The starting design is a 64-residue helical minibinder that rests its second and third helices against a lipocalin-like domain-containing protein from Dyadobacter. All structures and binding effects described here are computed, and none has been measured.

Target sequence: MKITHYATRSLYAMLLAMALIVAACKDDKEPDAEPLDNNPIVGTWQLTAITPEPGAPPIGNIEQIKAVVPCIFEMKLTFNANNTIATADCPVAVTAIGTLVPVGTNAKWKVNGDKLTLTEGSNSEEFKITQTQTDLTVVVNTNTDTTKPPVNALLIFKRV

Starting design: NSDEEIVEKILDELEILMKSMKKPEDFLFIRKAVIEIIEKFGPKYEKKIYRRILLVLFNLNANQ

Co-folded model of the target and the binder:
């Protein structure tokens, strides 16, 4: 039995395989996408308020919404550095807000300036945002009837 | 399939009712109705129900 001869050849093959792996791992070829996005939106945000956009009609129904969905202001969105989105802490609110802002687990995000783009499959939608280190505001059209003028509201989030 | 049609009809009636309601406390009845529909017809309708209810609530002031 030539155990030492076999072990020597196996070690040499392992070293060659490691060299090939290292060469392959050095090659970052994602030309239009960063594997990690360092945009300030990265992190976890809690929905804390829904208010009318300045100049828009009042949203007279916030207390009515809270009566039907008591956990709505516990809802959380996480924007991951790999451009994915996670949701937590009120699935009903995520479902309902999802009719205005596509924030499901299959959604991808990108931020360019004050524009948040959410993409799910072939569907892309763009939203105006304002952000600070602690606050995120997303402008949404609450009027889903496209034959009518938009009625904009602000989804107001705090970083958690 | 007739369960889906029944649920849609109930949601149509709830929408009409909600458009006549003003006070937040009256909407606790809507929450109770939603819970009862989900209990009767099953959780597979929960998403459809809450989408309809919240869309109505967002749009109440825009149409009347």
């Amino acid at each position: 039995m030539k155990i030492t001869h076999y072990a020597t050849r196996s070690l040499y093959a392992m070293l060659l395989a490691m060299a090939l792996i290292v060469a392959a791992c050095k090659d970052d070829k994602e030309p239009d996408a960063e594997p990690l996005d360092n945009n300030p939106i990265v992190g976890t945000w809690q929905l804390t308020a829904i208010t009318p956009e300045p100049g828009a009609p009042p949203i007279g129904n916030i207390e009515q919404i809270k009566a039907v969905v008591p956990c709505i202001f516990e809802m959380k969105l996480t924007f991951n550095a790999n451009n994915t989105i996670a949701t937590a802490d009120c699935p009903v609110a995520v479902t309902a807000i999802g009719t205005l802002v596509p924030v499901g687990t299959n959604a991808k995000w990108k931020v360019n300036g004050d524009k948040l783009t959410l993409t799910e499959g072939s569907n892309s939608e763009e939203f105006k945002i304002t952000q600070t280190q602690t606050d995120l505001t997303v402008v949404v059209n609450t009027n889903t009837d496209t034959t009518k003028p938009p009625v904009n509201a602000l989804l107001i989030f705090k970083r958690v | 399939n007739s369960d889906e049609e029944i649920v849609e009809k109930i949601l149509d009636e709830l929408e009409i009712l909600m458009k006549s309601m003003k006070k937040p406390e009256d909407f606790l009845f809507i929450r109770k109705a939603v819970i009862e529909i989900i209990e009767k017809f099953g959780p597979k309708y929960e998403k459809k129900i809450y989408r309809r209810i919240l869309l109505v609530l967002f749009n109440l002031n825009a149409n009347q």

Binder helix 2 lies along the target's Glu63 to Pro70 stretch, where binder Phe27, Ile30 and Arg31 gather around target Val68. Helix 3 also meets Val68, covers the target's Val92 to Leu100 segment, and reaches its Ile50 and Thr142. Each mutant is built on, and compared with, the best design so far, called the template. Mutations always refer to the binder.

## Mutant 1: E46F and N59D

Both mutations lie in helix 3, where Glu46 grazes target Val92 and Asn59 hydrogen-bonds to the backbone of target Thr142. The pair is predicted to impair binding severely. No reliable pose emerges; loss of the hydrogen bond may contribute, but the two effects cannot be separated.

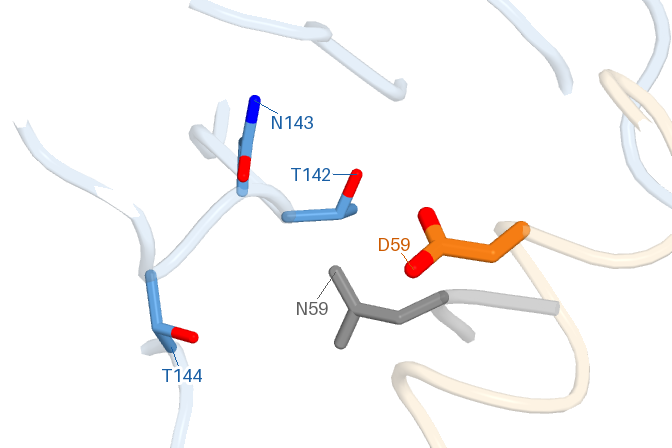
N59D beside target Thr142, Asn143 and Thr144, with the old side chain gray, the new one orange and target residues blue. The close-ups each come from a single predicted structure, whose polar contacts are dashed; the text counts only contacts that most of the models share.

## Mutant 2: L57K

L57K replaces a helix 3 leucine that sits against target Ile65 and Val68. The modelled interaction gets much weaker, and the binder's placement becomes uncertain. A charged amine is probably costly to bury against these two hydrocarbon side chains.

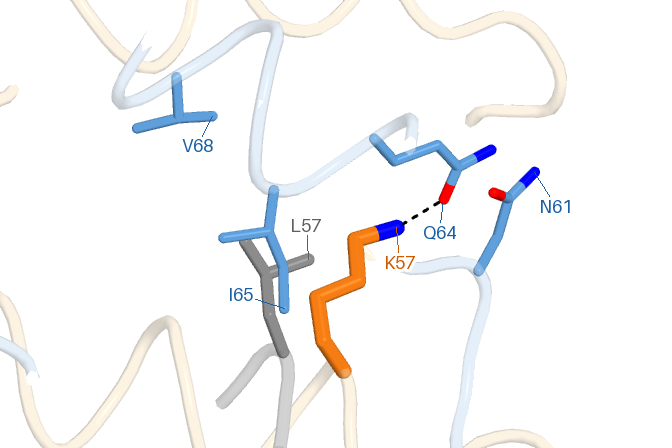
L57K with target Asn61, Gln64, Ile65 and Val68.

## Mutant 3: R31W

In helix 2, R31W changes an arginine lying across target Val68 and Pro70. By the model, this mutant is far less likely to bind. Its contacts are unresolved, but a rigid indole may not fit where a flexible arginine does.

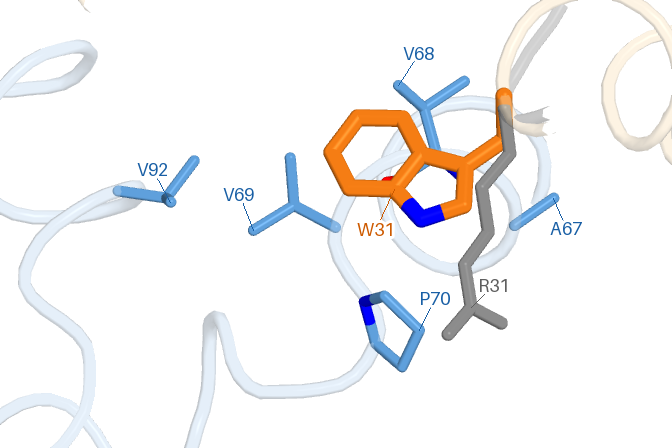
R31W laid onto the template's pose, near target Ala67 to Pro70 and Val92.

## Mutant 4: F27Y and N59Y

F27Y adds a hydroxyl to the helix 2 ring that contacts target Gln64 and Val68, while N59Y replaces the hydrogen-bonding partner of target Thr142. Together they are predicted to impair binding. There is no dependable pose, and either a buried hydroxyl or extra bulk at position 59 could be responsible.

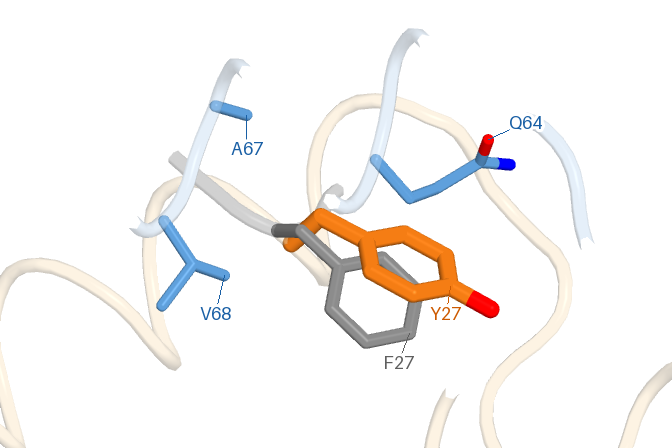
F27Y with target Gln64, Ala67 and Val68.

## Mutant 5: N61L

N61L alters the loop after helix 3, where the binder's asparagine only brushes target Pro58 to Asn61. The modelled interaction weakens sharply, leaving no well-defined complex. Such light original contacts do not explain so large an effect.

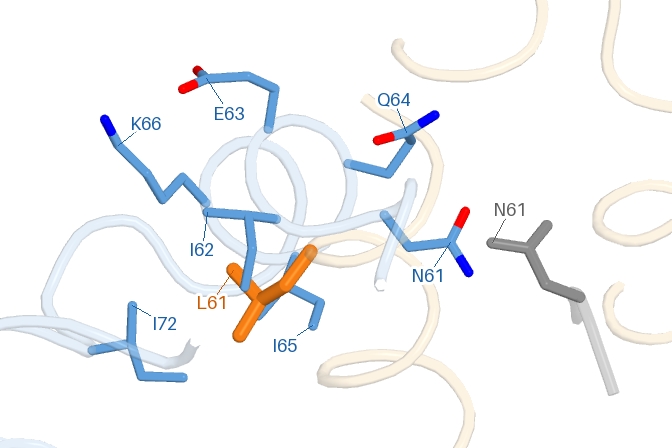
Binder N61L superimposed on the template's pose, with target Asn61 to Lys66 and Ile72.

## Mutant 6: R31Y

R31Y puts tyrosine in place of the arginine over target Val68 and Pro70. The model makes this mutant less likely to bind and cannot place it reliably. The penalty is smaller than with tryptophan, but both results suggest that aromatic rings suit this site poorly.

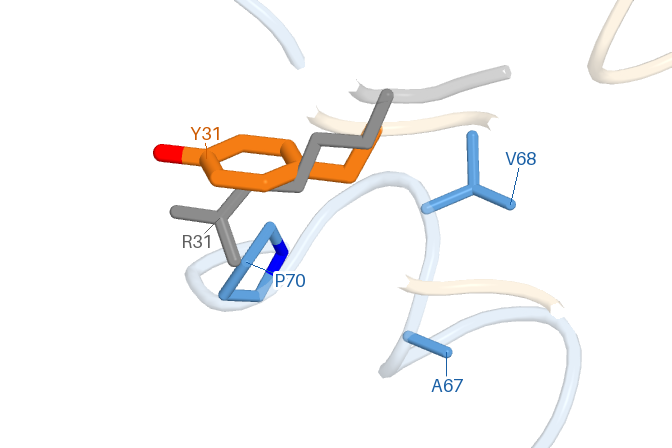
R31Y beside target Ala67, Val68 and Pro70.

## Mutant 7: N61S

N61S shortens the binder asparagine that skims target Pro58 to Asn61, keeping it polar. This is predicted to impair binding greatly, and the pose is uncertain. Since leucine and serine fare alike, asparagine may support the local backbone shape, although the contacts do not establish this.

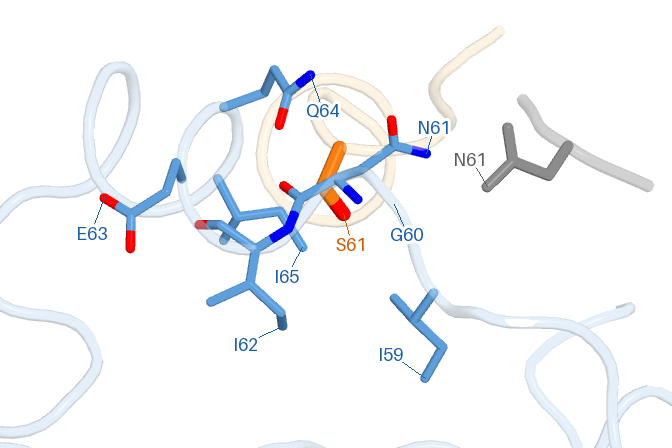
Binder N61S laid onto the template's pose, with target Ile59 to Ile65.

## Mutant 8: N59Q

N59Q lengthens by one methylene the amide side chain that bonds to the backbone of target Thr142. Predicted binding is essentially unchanged, and the starting design remains the template. Gln59 makes only glancing contact with that threonine, suggesting that the hydrogen bond is dispensable here.

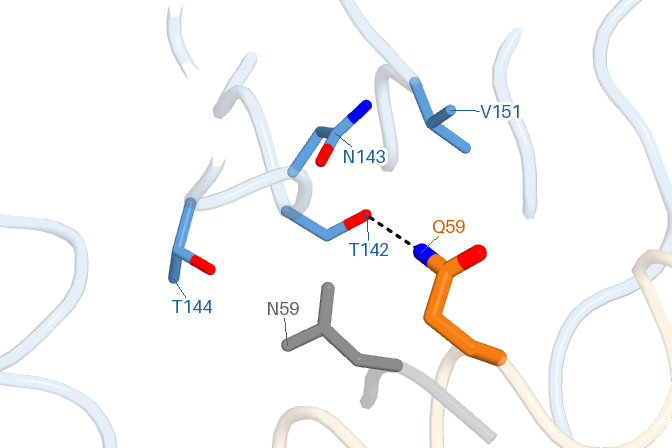
N59Q with target Thr142, Asn143, Thr144 and Val151.

## Mutant 9: Y50W and A62Q

Y50W enlarges the helix 3 aromatic that contacts target Val69 and Val92, and A62Q changes a loop residue with no steady target contact. The modelled interaction gets much stronger, and both mutations enter the template.

Trp50 keeps both valine contacts and adds target Val68 and Ala96, while Gln62 meets target Pro57. Binder Arg31 gains a hydrogen bond to the backbone of target Val68, and binder Leu54 reaches target Ile97. The broad indole plausibly bridges the two target helices more fully, though neither mutation is tested alone.

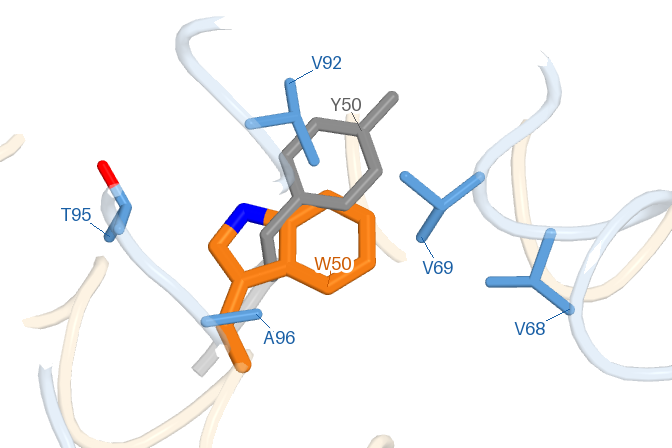
Y50W among target Val68, Val69, Val92, Thr95 and Ala96.

## Mutant 10: F58L

F58L trims a helix 3 residue that touches target Ile50, Ile65 and Thr142 and shares a backbone-to-backbone hydrogen bond with target Gly60. The mutation is predicted to improve binding and is carried forward. Leu58 retains only the Ile50 contact and the hydrogen bond. The contacts alone do not explain the gain, but leucine may fit with less strain.

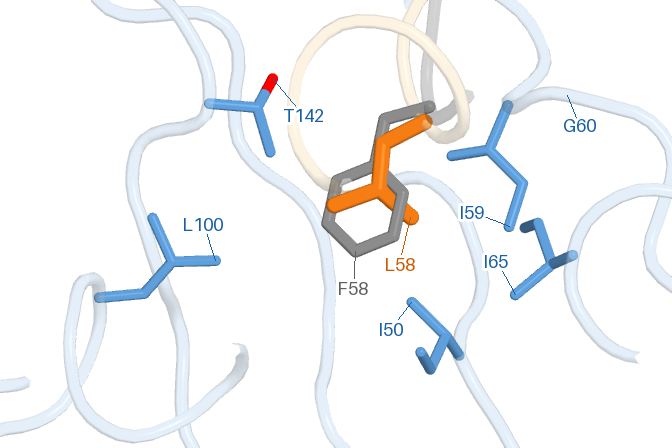
F58L with target Ile50, Ile59, Gly60, Ile65, Leu100 and Thr142.

## Mutant 11: S20Y and I37M

S20Y in helix 1 and I37M in helix 2 change residues that make no lasting contact with the target. By the model, the mutant is about as likely to bind, and it is not kept. Binder Leu58 picks up target Thr142, but both new side chains stay off the interface, which probably explains the neutral result.

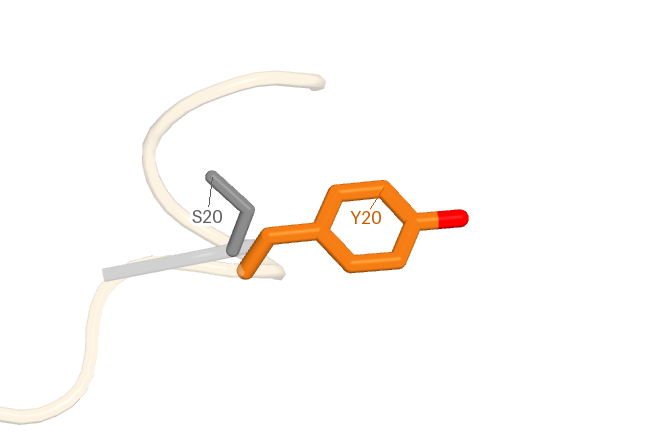
S20Y, with no target residue close enough to be drawn.

## Mutant 12: P24Y and W50S

P24Y replaces the helix 2 proline against target Glu63 and Gln64. W50S replaces the indole that, in the current template, spans target Val68, Val69, Val92, Thr95 and Ala96. The modelled interaction becomes far weaker, with no trustworthy pose. Serine probably cannot cover this largely nonpolar patch, although P24Y may also contribute.

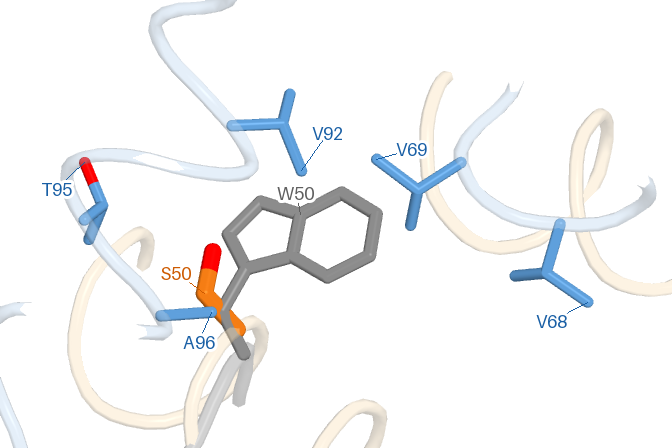
W50S with target Val68, Val69, Val92, Thr95 and Ala96.

## Mutant 13: P24Y and F27S

P24Y and F27S alter the start of helix 2, where the proline meets target Glu63 and Gln64 and the phenylalanine meets target Gln64 and Val68. The combination is predicted to impair binding heavily.

Tyr24 rests on target Ala67, and Ser27 hardly reaches the target. Binder Leu58 gains target Ile59, but binder Lys22 loses its backbone hydrogen bond to target Gln64, and binder Leu28 leaves target Ala67. This end of the helix appears to loosen, through either mutation or both.

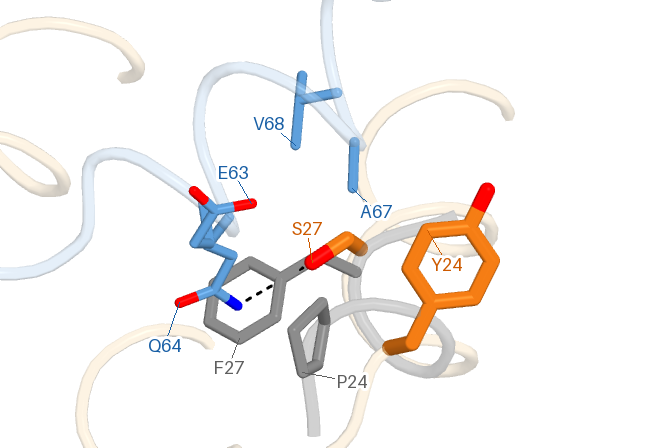
F27S and P24Y beside target Glu63, Gln64, Ala67 and Val68.

## Mutant 14: W50A

W50A alone substitutes a methyl group for the side chain spanning target Val68, Val69, Val92, Thr95 and Ala96. The mutant is much less likely to bind, according to the model. Ala50 keeps Thr95 and Ala96 but loses the valines, implying that covering them is a major part of tryptophan's contribution.

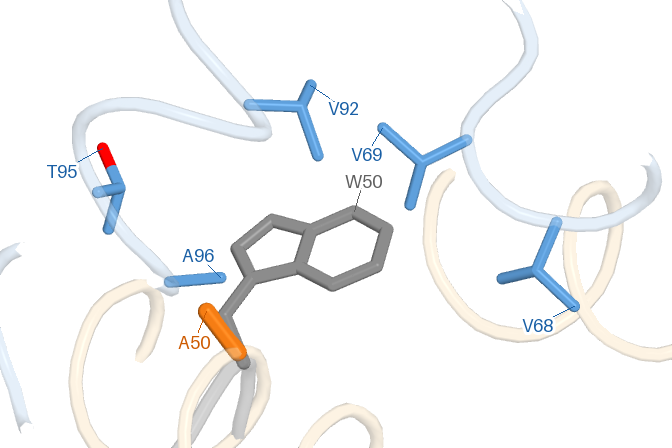
W50A facing target Val68, Val69, Val92, Thr95 and Ala96.

## Mutant 15: K47R

K47R changes a helix 3 lysine in light contact with target Thr95 and Thr99. The modelled interaction holds about level, and the template is unchanged. Arg47 settles against target Thr99 while binder Glu46 loses its contact with target Thr95, so the two shifts may offset each other.

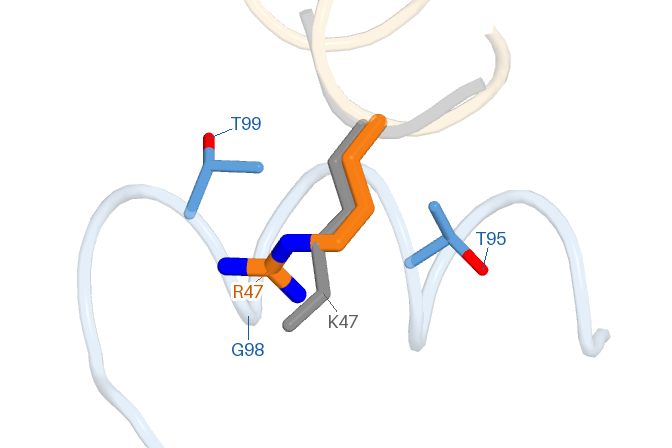
K47R near target Thr95, Gly98 and Thr99.

## Mutant 16: E46K

E46K reverses the charge of the helix 3 residue resting on target Thr95. It is predicted to leave binding about the same and is not adopted. Lys46 only grazes the threonine, suggesting that neither this contact nor the sign of the charge matters much.

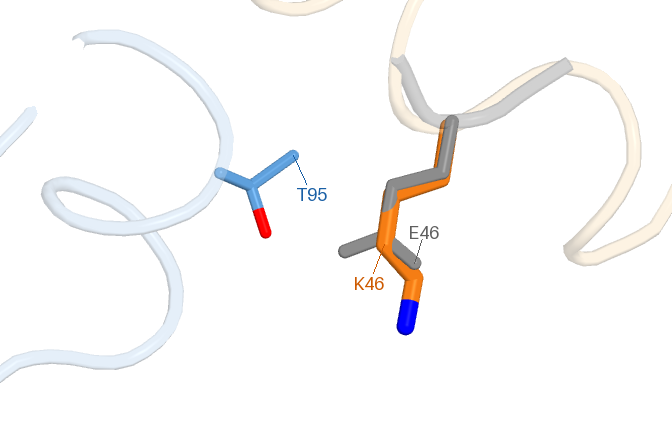
E46K beside target Thr95.

## Mutant 17: I30M

I30M exchanges a branched helix 2 side chain, seated on target Val68, for an unbranched one. The modelled interaction gets much weaker. Met30 scarcely touches that valine, and binder Trp50 loses target Val69. Isoleucine's shape may both fit the target and support the neighboring packing.

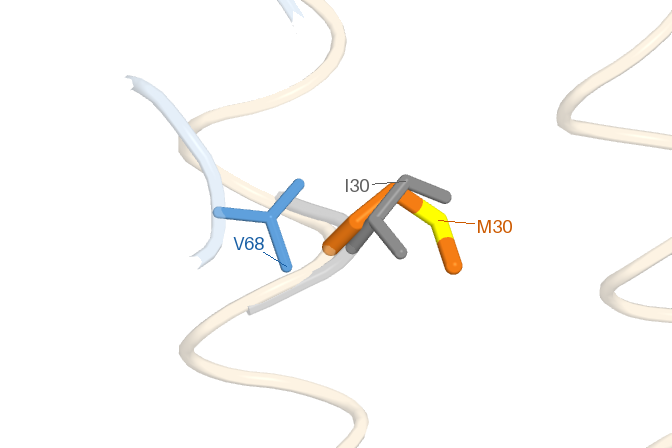
I30M beside target Val68.

## Mutant 18: W50V and L57F

W50V shrinks the residue bridging the target's Val68 and Val92 helices, while L57F enlarges the one against target Ile65 and Val68. By the model, binding becomes far less likely, and no pose is convincing. The result fits the other small replacements for Trp50, although crowding by Phe57 cannot be excluded.

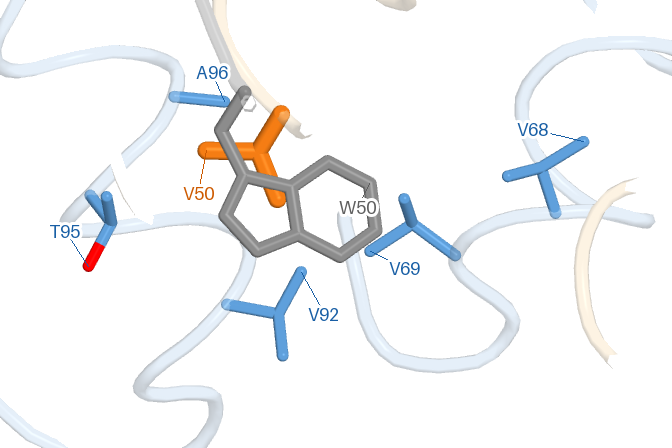
W50V among target Val68, Val69, Val92, Thr95 and Ala96.

## Mutant 19: L58A

L58A shortens the leucine that contacts target Ile50 and bonds through its backbone to target Gly60. It is predicted to impair binding severely.

Ala58 touches target Ile50 and Thr51 without that hydrogen bond, and binder Gln62 gains target Pro52. Binder Trp50 loses target Thr95, and binder Leu54 loses target Ile97 and Leu100. Helix 3 appears to shift, suggesting that position 58 needs intermediate bulk, more than alanine but less than phenylalanine.

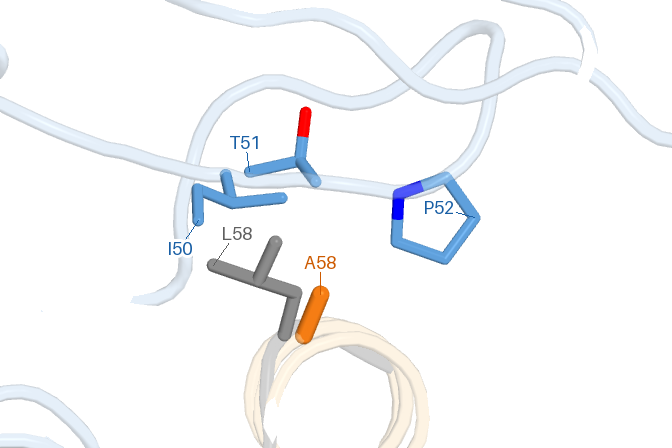
L58A with the template binder laid onto the new pose, beside target Ile50, Thr51 and Pro52.

## What the predictions favor

The best design overall is mutant 10, which carries Y50W, F58L and A62Q. Its modelled interaction is much stronger than that of the starting design, and its interface is predicted with confidence.

Final sequence: NSDEEIVEKILDELEILMKSMKKPEDFLFIRKAVIEIIEKFGPKYEKKIWRRILLVLLNLNQNQ

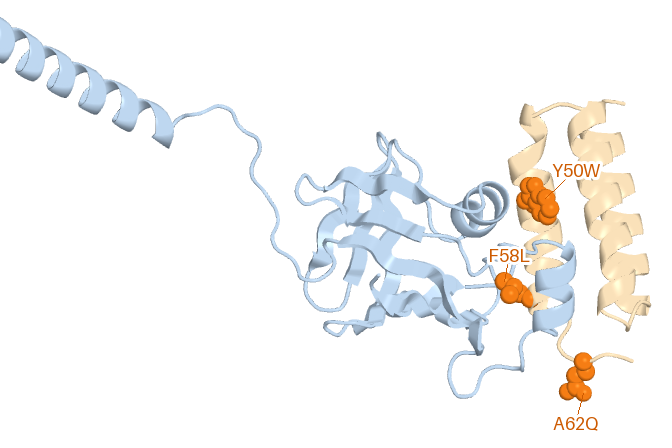
The final complex, with the target pale blue, the binder pale orange and the side chains changed by Y50W, F58L and A62Q as orange spheres.

The predictions favor a closely fitted nonpolar surface around target Val68 and the adjacent Val92 to Leu100 segment. On binder helix 3, this means a broad aromatic, Trp50, between the two target helices. It also means leucines at position 54 against target Ala96, Ile97 and Leu100, at 57 against target Ile65 and Val68, and at 58 against target Ile50. On binder helix 2, the favored arrangement has Phe27, branched Ile30 and flexible Arg31 around target Val68, with the arginine also bonding to its backbone. Binder Asn61 is favored too, for reasons the contacts leave unclear.

The binder's edges appear more tolerant, accepting lysine at 46, arginine at 47 and glutamine at 59 with little predicted change. The changes to avoid, by the model, are small side chains at 50 or 58, lysine at 57, aromatics at 31, methionine at 30, and leucine or serine at 61.